Tryptophan is the residue to notice first at this site. Its broad ring offers a surface to pack against, and its ring NH can donate a hydrogen bond. The target is the putative DCC family thiol-disulfide oxidoreductase YuxK from Actinomycetota, and the binder is a helical minibinder of 83 residues.

Target sequence: MIAGRPLLVFDGDCAFCTTWARRGQRWLGLEHVEPWQFLDLDELGLTQDECEQAVQWVTDDGDHCAAEFAVIASLRHAGGVWAVLGSVMALPGIRQLAGVVYRLVAKYRHKLPGGTPACSLPRVDPD

Starting binder: DPLLIIHPFLHFFFVPDLIDLIENPEEYDENDLANSEFFARIHKELAKILYKKGKISEKEFESFLILFRIMMRIIRRIRRRRQ

This is the structural model for those sequences.
Amino acid sequence: MIAGRPLLVFDGDCAFCTTWARRGQRWLGLEHVEPWQFLDLDELGLTQDECEQAVQWVTDDGDHCAAEFAVIASLRHAGGVWAVLGSVMALPGIRQLAGVVYRLVAKYRHKLPGGTPACSLPRVDPD
Amino acid sequence: DPLLIIHPFLHFFFVPDLIDLIENPEEYDENDLANSEFFARIHKELAKILYKKGKISEKEFESFLILFRIMMRIIRRIRRRRQ
């Protein structure tokens, strides 16, 4: 499938990733949000490993960015109050913190509620 | 203190999550509801930490607790209707 641009690319085999990609699409009004499994990654300049490790944002120019930078870019694209949030996240200090948070969430995404099939989660008690 | 940045950031996402849940409950499968519940609990716990550090007032903390209760009430109501 040839997707339109700009494009948010997520891992469709990850329930947590899918949950937030679809919420992000609804909240931000993103026109093009697709799992990497449905895409021609070579055309996009992406690898499967990159898409499995982090969300990707592909620009009109064909460049791409990942993780906290993809989150920031999608927010700025959405405009309005979302763009203000994206610009705040891009500030030095805040951006690095967002990156640390992103990596922690990505590392533990299979342990988080909504990120693992119900039969795989023994218990969630966040209290 | 990074919690002074993290908590308002999470709060900024809490409001659209609540609104989306109210307006589009059919878009929230059980994984979505579990995620919203977890997010709400983290938001509340960070508010508790900020309150203990004297960074937010008792009124502000109580407001965050009310929001948590509203979110949980809505999630429980949706789960009940699906039985």
């Amino acid at each position: 499938m040839i997707a339109g641009r700009p494009l948010l690319v997520f891992d469709g085999d990850c329930a947590f990733c899918t949950t937030w990609a679809r919420r992000g699409q609804r909240w931000l009004g993103l026109e093009h949000v697709e799992p990497w499994q449905f895409l021609d990654l070579d055309e996009l300049g992406l690898t499967q490993d990159e898409c499995e490790q982090a969300v990707q944002w592909v620009t009109d120019d064909g460049d791409h960015c990942a993780a906290e930078f993809a989150v920031i870019a999608s927010l700025r694209h959405a405009g309005g109050v979302w763009a203000v949030l994206g610009s705040v996240m891009a500030l030095p200090g805040i951006r690095q913190l967002a990156g640390v948070v992103y990596r922690l969430v990505a590392k533990y995404r299979h342990k988080l509620p909504g990120g693992t099939p119900a039969c795989s989660l023994p218990r969630v008690d966040p209290d | 203190d990074p919690l002074l940045i993290i908590h308002p950031f999470l709060h900024f996402f809490f409001v659209p999550d609540l609104i989306d849940l109210i307006e589009n409950p059919e878009e929230y499968d059980e994984n979505d509801l579990a995620n919203s519940e977890f997010f709400a609990r983290i938001h509340k716990e960070l508010a508790k930490i900020l309150y203990k550090k004297g960074k937010i007032s008792e009124k502000e903390f109580e407001s965050f607790l009310i929001l948590f209760r509203i979110m949980m009430r809505i999630i429980r109501r949706i789960r009940r209707r699906r039985q």

The target's W20, W27 and W82 all sit in helices, and a loop adds L112, P113 and G114. Every structure and outcome here is computed, and nothing has been measured. Each step alters the binder and is compared with the template, the best design so far.

## Step 1: Position 35

For N35→I, in the binder's second helix, predicted affinity goes sharply up. The starting design has no reliable placement on the target, whereas I35 nestles against the target's F16, T19, W20, P113 and G114. A branched hydrocarbon probably suits this largely nonpolar patch better than a short amide does. This design becomes the template.

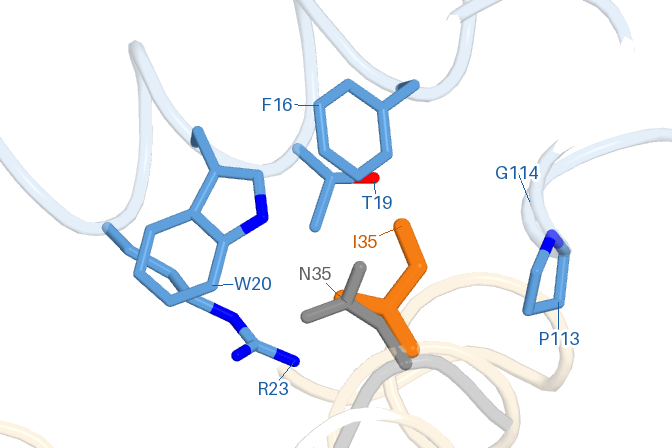
N35→I beside the target's F16, T19, W20 and P113, with the old side chain gray, the new one orange and target residues blue. Dashes in these pictures mark polar contacts in a single prediction; the description keeps to bonds found in a majority of the models.

## Step 2: Positions 17, 20 and 38

According to the model, D17→E, D20→L and F38→V together greatly diminish binding. In the template, the binder's D17 and D20 form salt bridges with the target's R23 and R26 respectively, D20 hydrogen-bonds to the target's W27, and the binder's F38 rests on the target's L112 and P113. The variant cannot be placed with confidence. Losing a charge and an aromatic ring could both matter, but the effects cannot be separated. The template stays.

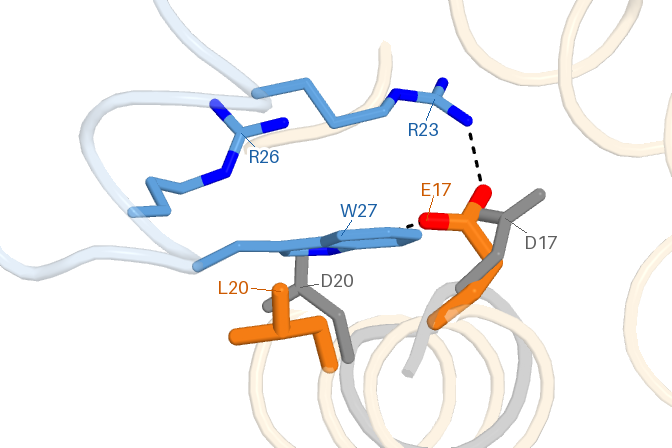
D17→E and D20→L with the target's R23, R26 and W27.

## Step 3: Positions 8, 40 and 66

What P8→A, A40→G and I66→K do to predicted binding is improve it. These positions, in the first, second and third helices, have no lasting contact with the target before or after. Elsewhere, the binder's F13 trades the target's W27 for W82, and the binder's Y28 leaves the target's R23. Removing a proline may regularize the first helix, but the contacts do not explain the gain or single out a change. All three enter the template.

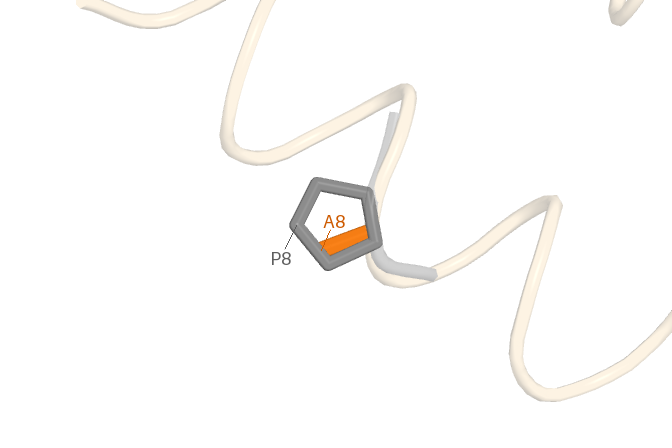
P8→A, with no target residue near enough to be drawn.

## Step 4: Position 16

Swapping in P16→A is expected to give a stronger binder. Both proline and alanine lie against the target's W27 and W82, so the partners are unchanged. The benefit may come from the backbone, since alanine restores the amide hydrogen that a helix uses for its own hydrogen bonds. A16 is carried forward.

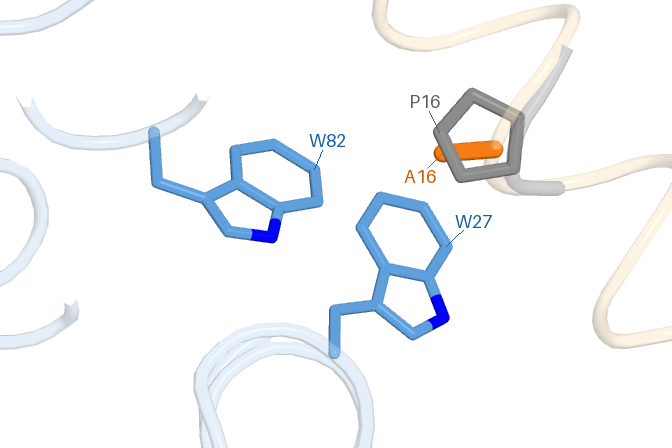
P16→A with the target's W27 and W82.

## Step 5: Position 35

When I35→Y is introduced, modelled binding weakens. Tyrosine adds hydrogen bonds to the target's backbone at F16, P113 and G114, but gives up isoleucine's contact with the target's W20. The binder's D32 also comes away from the target's T19. The ring may be too bulky to settle in, and the new hydrogen bonds apparently do not compensate. The template keeps I35.

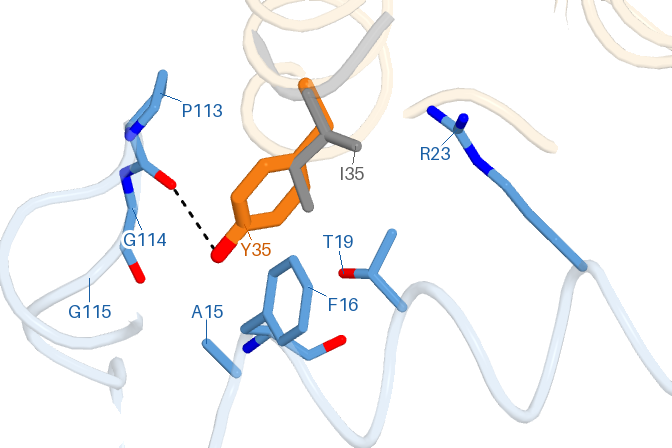
I35→Y with the target's F16, T19, P113 and G114.

## Step 6: Positions 17, 38 and 39

With D17→Y, F38→Y and F39→K, predicted affinity falls steeply. The binder's Y17 still touches the target's W27 but cannot form the salt bridge to R23. The binder's position 38 lets go of the target's L112 and P113, and its position 39 leaves the target's F16 and W20.

The whole binder shifts: its Y28 gains a hydrogen bond to the target's W27, while its P2, I5 and I6 lose the target's L97. Lysine seems a poor substitute for a ring among aromatics, though no change is tested alone here. The template is unchanged.

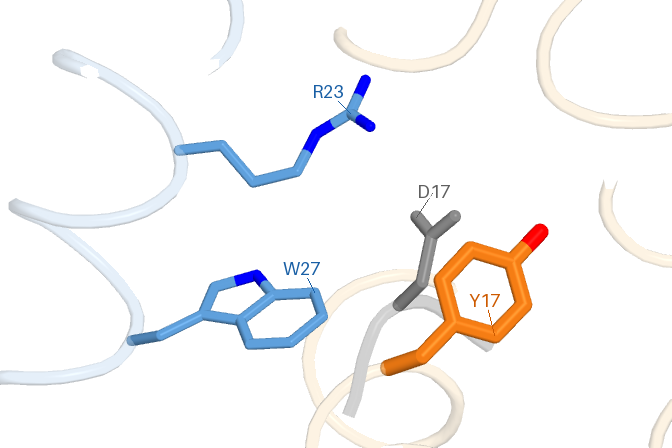
D17→Y with the target's R23 and W27.

## Step 7: Position 12

The model suggests that F12→M has little effect on binding. Phenylalanine, in the first helix, covers the target's V81, W82 and L85, while methionine keeps only L85. The extra coverage from the ring therefore seems dispensable. With nothing gained, F12 stays.

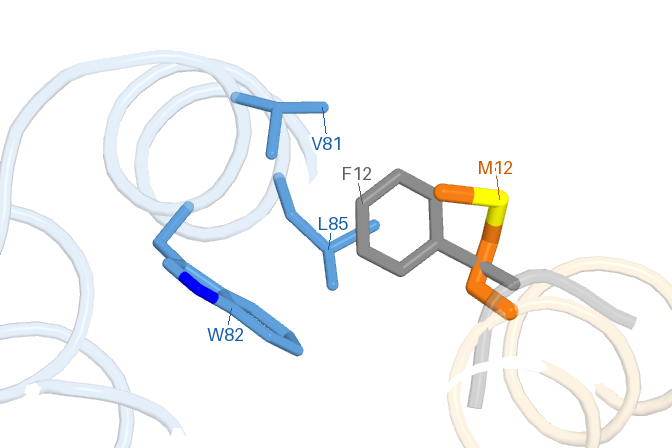
F12→M with the target's V81, W82 and L85.

## Step 8: Position 38

What F38→Y does to computed binding is essentially nothing. Either ring lies on the target's L112 and P113, so the hydroxyl appears to be accommodated. This suggests that the loss in step 6 owes more to D17→Y, F39→K or the combination. The template retains F38.

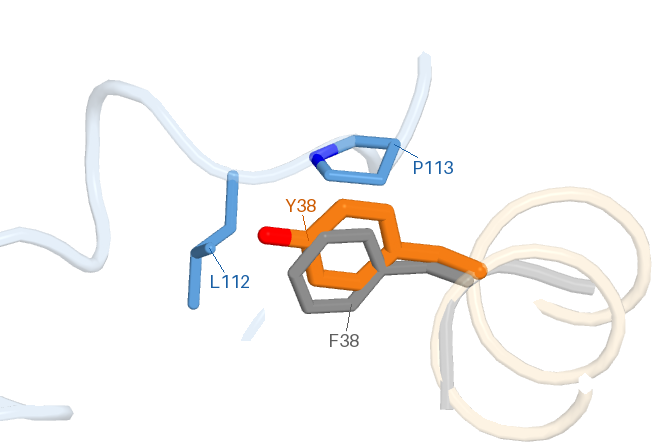
F38→Y with the target's L112 and P113.

## Step 9: Position 35

Swapping in I35→Q should leave about an equally good binder, by the model's estimate. Glutamine loses the target's P113, but still packs against F16 and T19 and now hydrogen-bonds to W20. A polar group is thus acceptable here, perhaps because glutamine is longer than the original asparagine and slimmer than tyrosine. I35 remains.

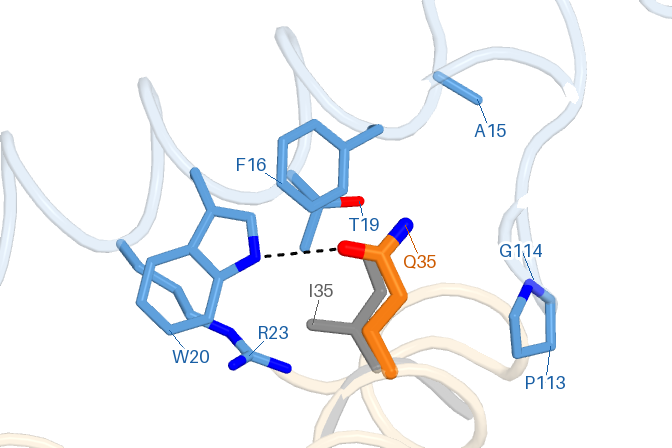
I35→Q with the target's F16, T19, W20 and P113.

## Step 10: Positions 9, 34 and 35

When F9→L, A34→E and I35→V are introduced, predicted binding is weakened. The binder's F9 sits among the target's L85, V88, M89 and I94, whereas leucine only grazes L85 and M89. Glutamate makes scant contact with the target's P113, where alanine packed, and valine no longer reaches the target's F16. The binder's D32 also loses the target's T19. Looser packing in both helices plausibly adds up to the loss, and none of the changes is kept.

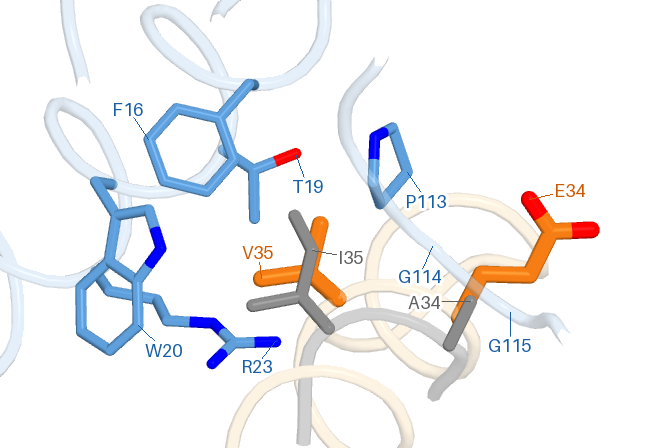
I35→V and A34→E with the target's F16, T19, W20 and P113.

## Step 11: Positions 2, 13 and 31

For P2→V, F13→G and N31→P, predicted affinity goes down. The binder's positions 2 and 31 keep their respective target partners, L97 and G114. The binder's F13, which in this template spans the target's W27, W82 and L85, becomes a glycine that just brushes W27. The binder's I5 also loses the target's I94, and the binder's E27 loses its salt bridge to the target's R26. The missing ring is a likely cause, though not an isolated one. The template stands.

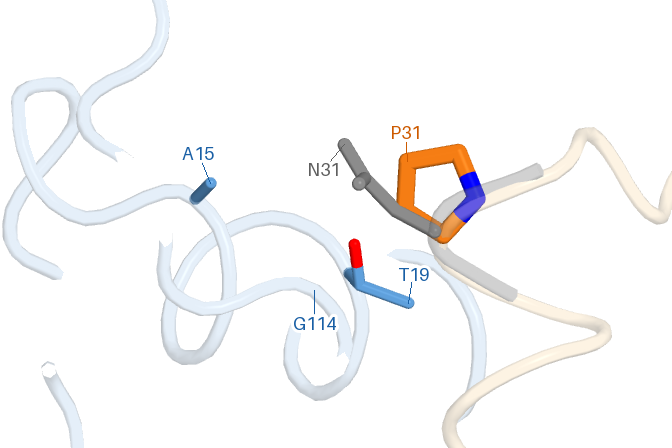
N31→P with the target's A15, T19 and G114.

## Step 12: Positions 5, 9 and 16

From what the model says, I5→M, F9→Y and A16→V together leave binding much as it was. Methionine keeps the target's I94 and L97, and valine keeps the target's W27 and W82. Tyrosine gives up the target's V88 and I94, but still packs on L85 and M89 and hydrogen-bonds to their backbone. The binder's F13 loses the target's L85, and its E27 loses the bridge to the target's R26. Gains and losses may cancel, and the template stays.

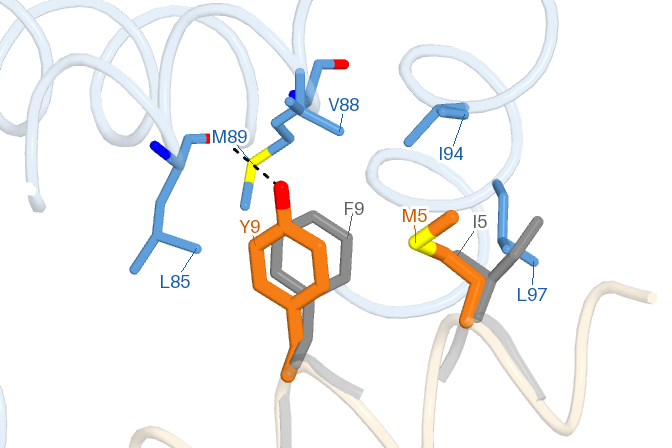
F9→Y and I5→M with the target's L85, V88, M89, I94 and L97.

## Step 13: Position 6

The effect of I6→V on modelled binding is negligible. The shorter side chain still meets the target's L97 but no longer reaches V101, which suggests that the V101 contact contributes little. I6 is retained.

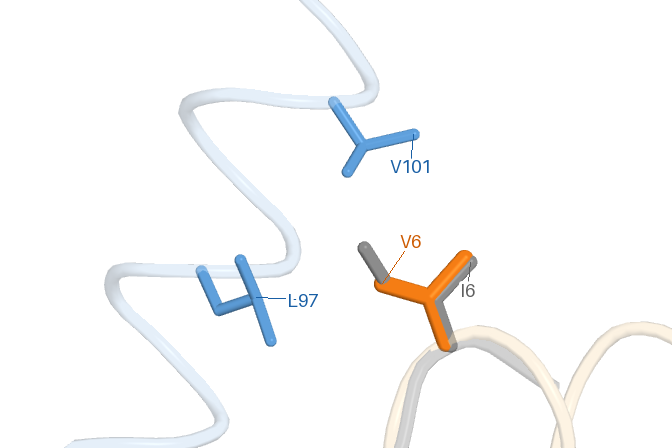
I6→V with the target's L97 and V101.

## Step 14: Position 12

Swapping in F12→W is predicted to give a binder of similar strength. Tryptophan covers the target's V81, W82 and L85, just as phenylalanine does. Taken with methionine, this points to a position that accepts large hydrophobic side chains of varied shape. The template keeps F12.

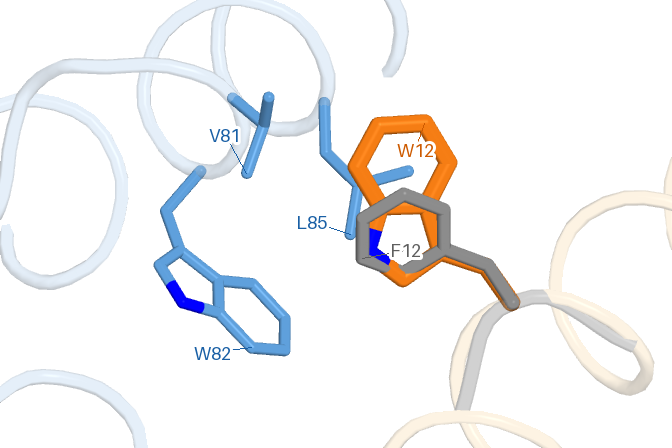
F12→W with the target's V81, W82 and L85.

## Step 15: Position 32

When D32→F is introduced in the second helix, computed binding is weakened. Phenylalanine preserves the contact with the target's T19 and the backbone hydrogen bond to R23, and adds packing on R22 and R23, but the salt bridge to R23 is gone. The binder's I35 also picks up R23, while its D20 stops packing on the target's W27. The charge pair seems worth more than the added surface, so D32 stays.

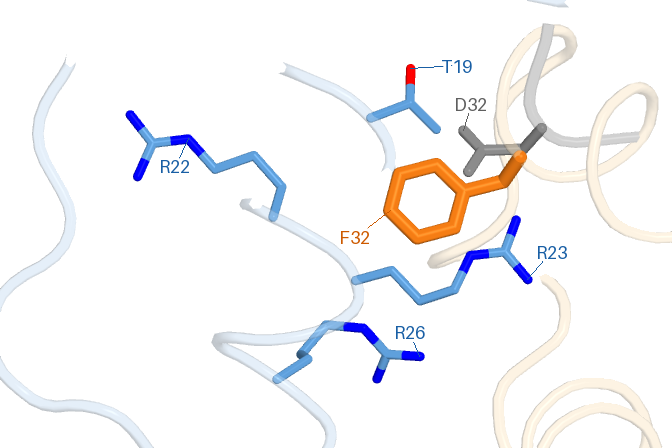
D32→F with the target's T19, R22, R23 and R26.

## Step 16: Position 9

With F9→R, predicted affinity drops sharply. The snug fit against the target's L85, V88, M89 and I94 gives way to glancing contacts with M89, I94 and A98. This nonpolar patch offers no compensating charge, which probably makes arginine costly to bury. F9 remains in the template.

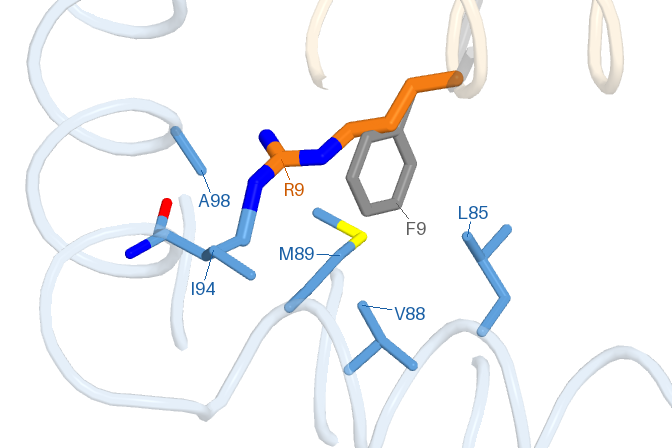
F9→R with the target's L85, V88, M89, I94 and A98.

## Step 17: Position 20

The model indicates that D20→Y likely diminishes binding. Tyrosine still lies against the target's W27, but loses both the hydrogen bond to it and the salt bridge to the target's R26. The binder's D32 picks up R26, its N31 gains the target's T19, and its I35 gains the target's R23. These apparently fail to replace aspartate's polar contacts, and D20 is kept.

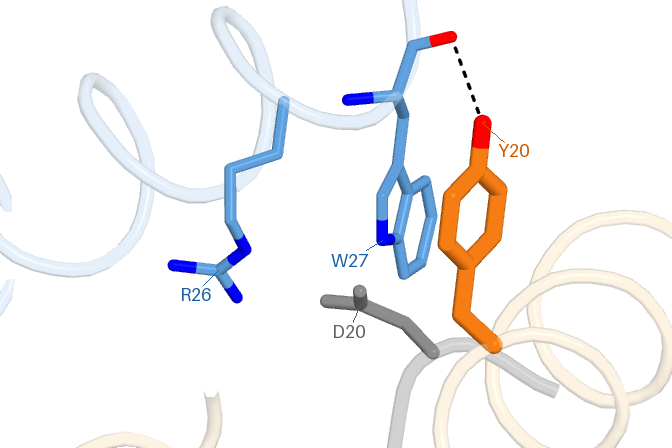
D20→Y with the target's R26 and W27.

## What the target wants

The best design is the template from step 4, carrying P8→A, P16→A, N35→I, A40→G and I66→K. It has a confidently modelled interface and is predicted to bind far better than the start.

Final binder: DPLLIIHAFLHFFFVADLIDLIENPEEYDENDLAISEFFGRIHKELAKILYKKGKISEKEFESFLKLFRIMMRIIRRIRRRRQ

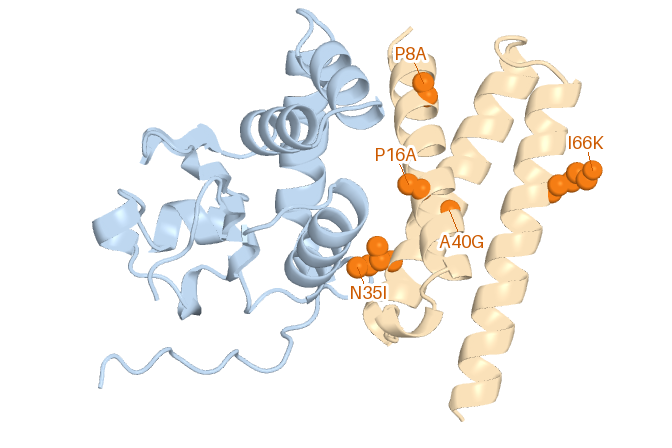
The final complex, with the target pale blue, the binder pale orange and side chains that differ from the start as orange spheres.

Along the binder's first helix, the predictions favor a hydrophobic face. Position 9 does best with an aromatic ring against the target's L85 and M89, and the binder's F13 is probably worth keeping beside the target's tryptophans. Position 16 prefers alanine to proline, while positions 6 and 12 tolerate other hydrophobic residues.

In the second helix, position 35 favors a medium-sized side chain that reaches the target's F16, T19 and W20, with isoleucine and glutamine about equal. Position 38 accepts phenylalanine or tyrosine against the target's loop. The binder's F39 also looks worth preserving, though it is never varied alone.

Opposite the target's R23 and R26, the predictions favor aspartate at binder positions 20 and 32, and less certainly at 17. They argue against trading those charges for aromatic bulk, placing arginine at position 9, using asparagine or tyrosine at position 35, or shrinking several packing residues at once.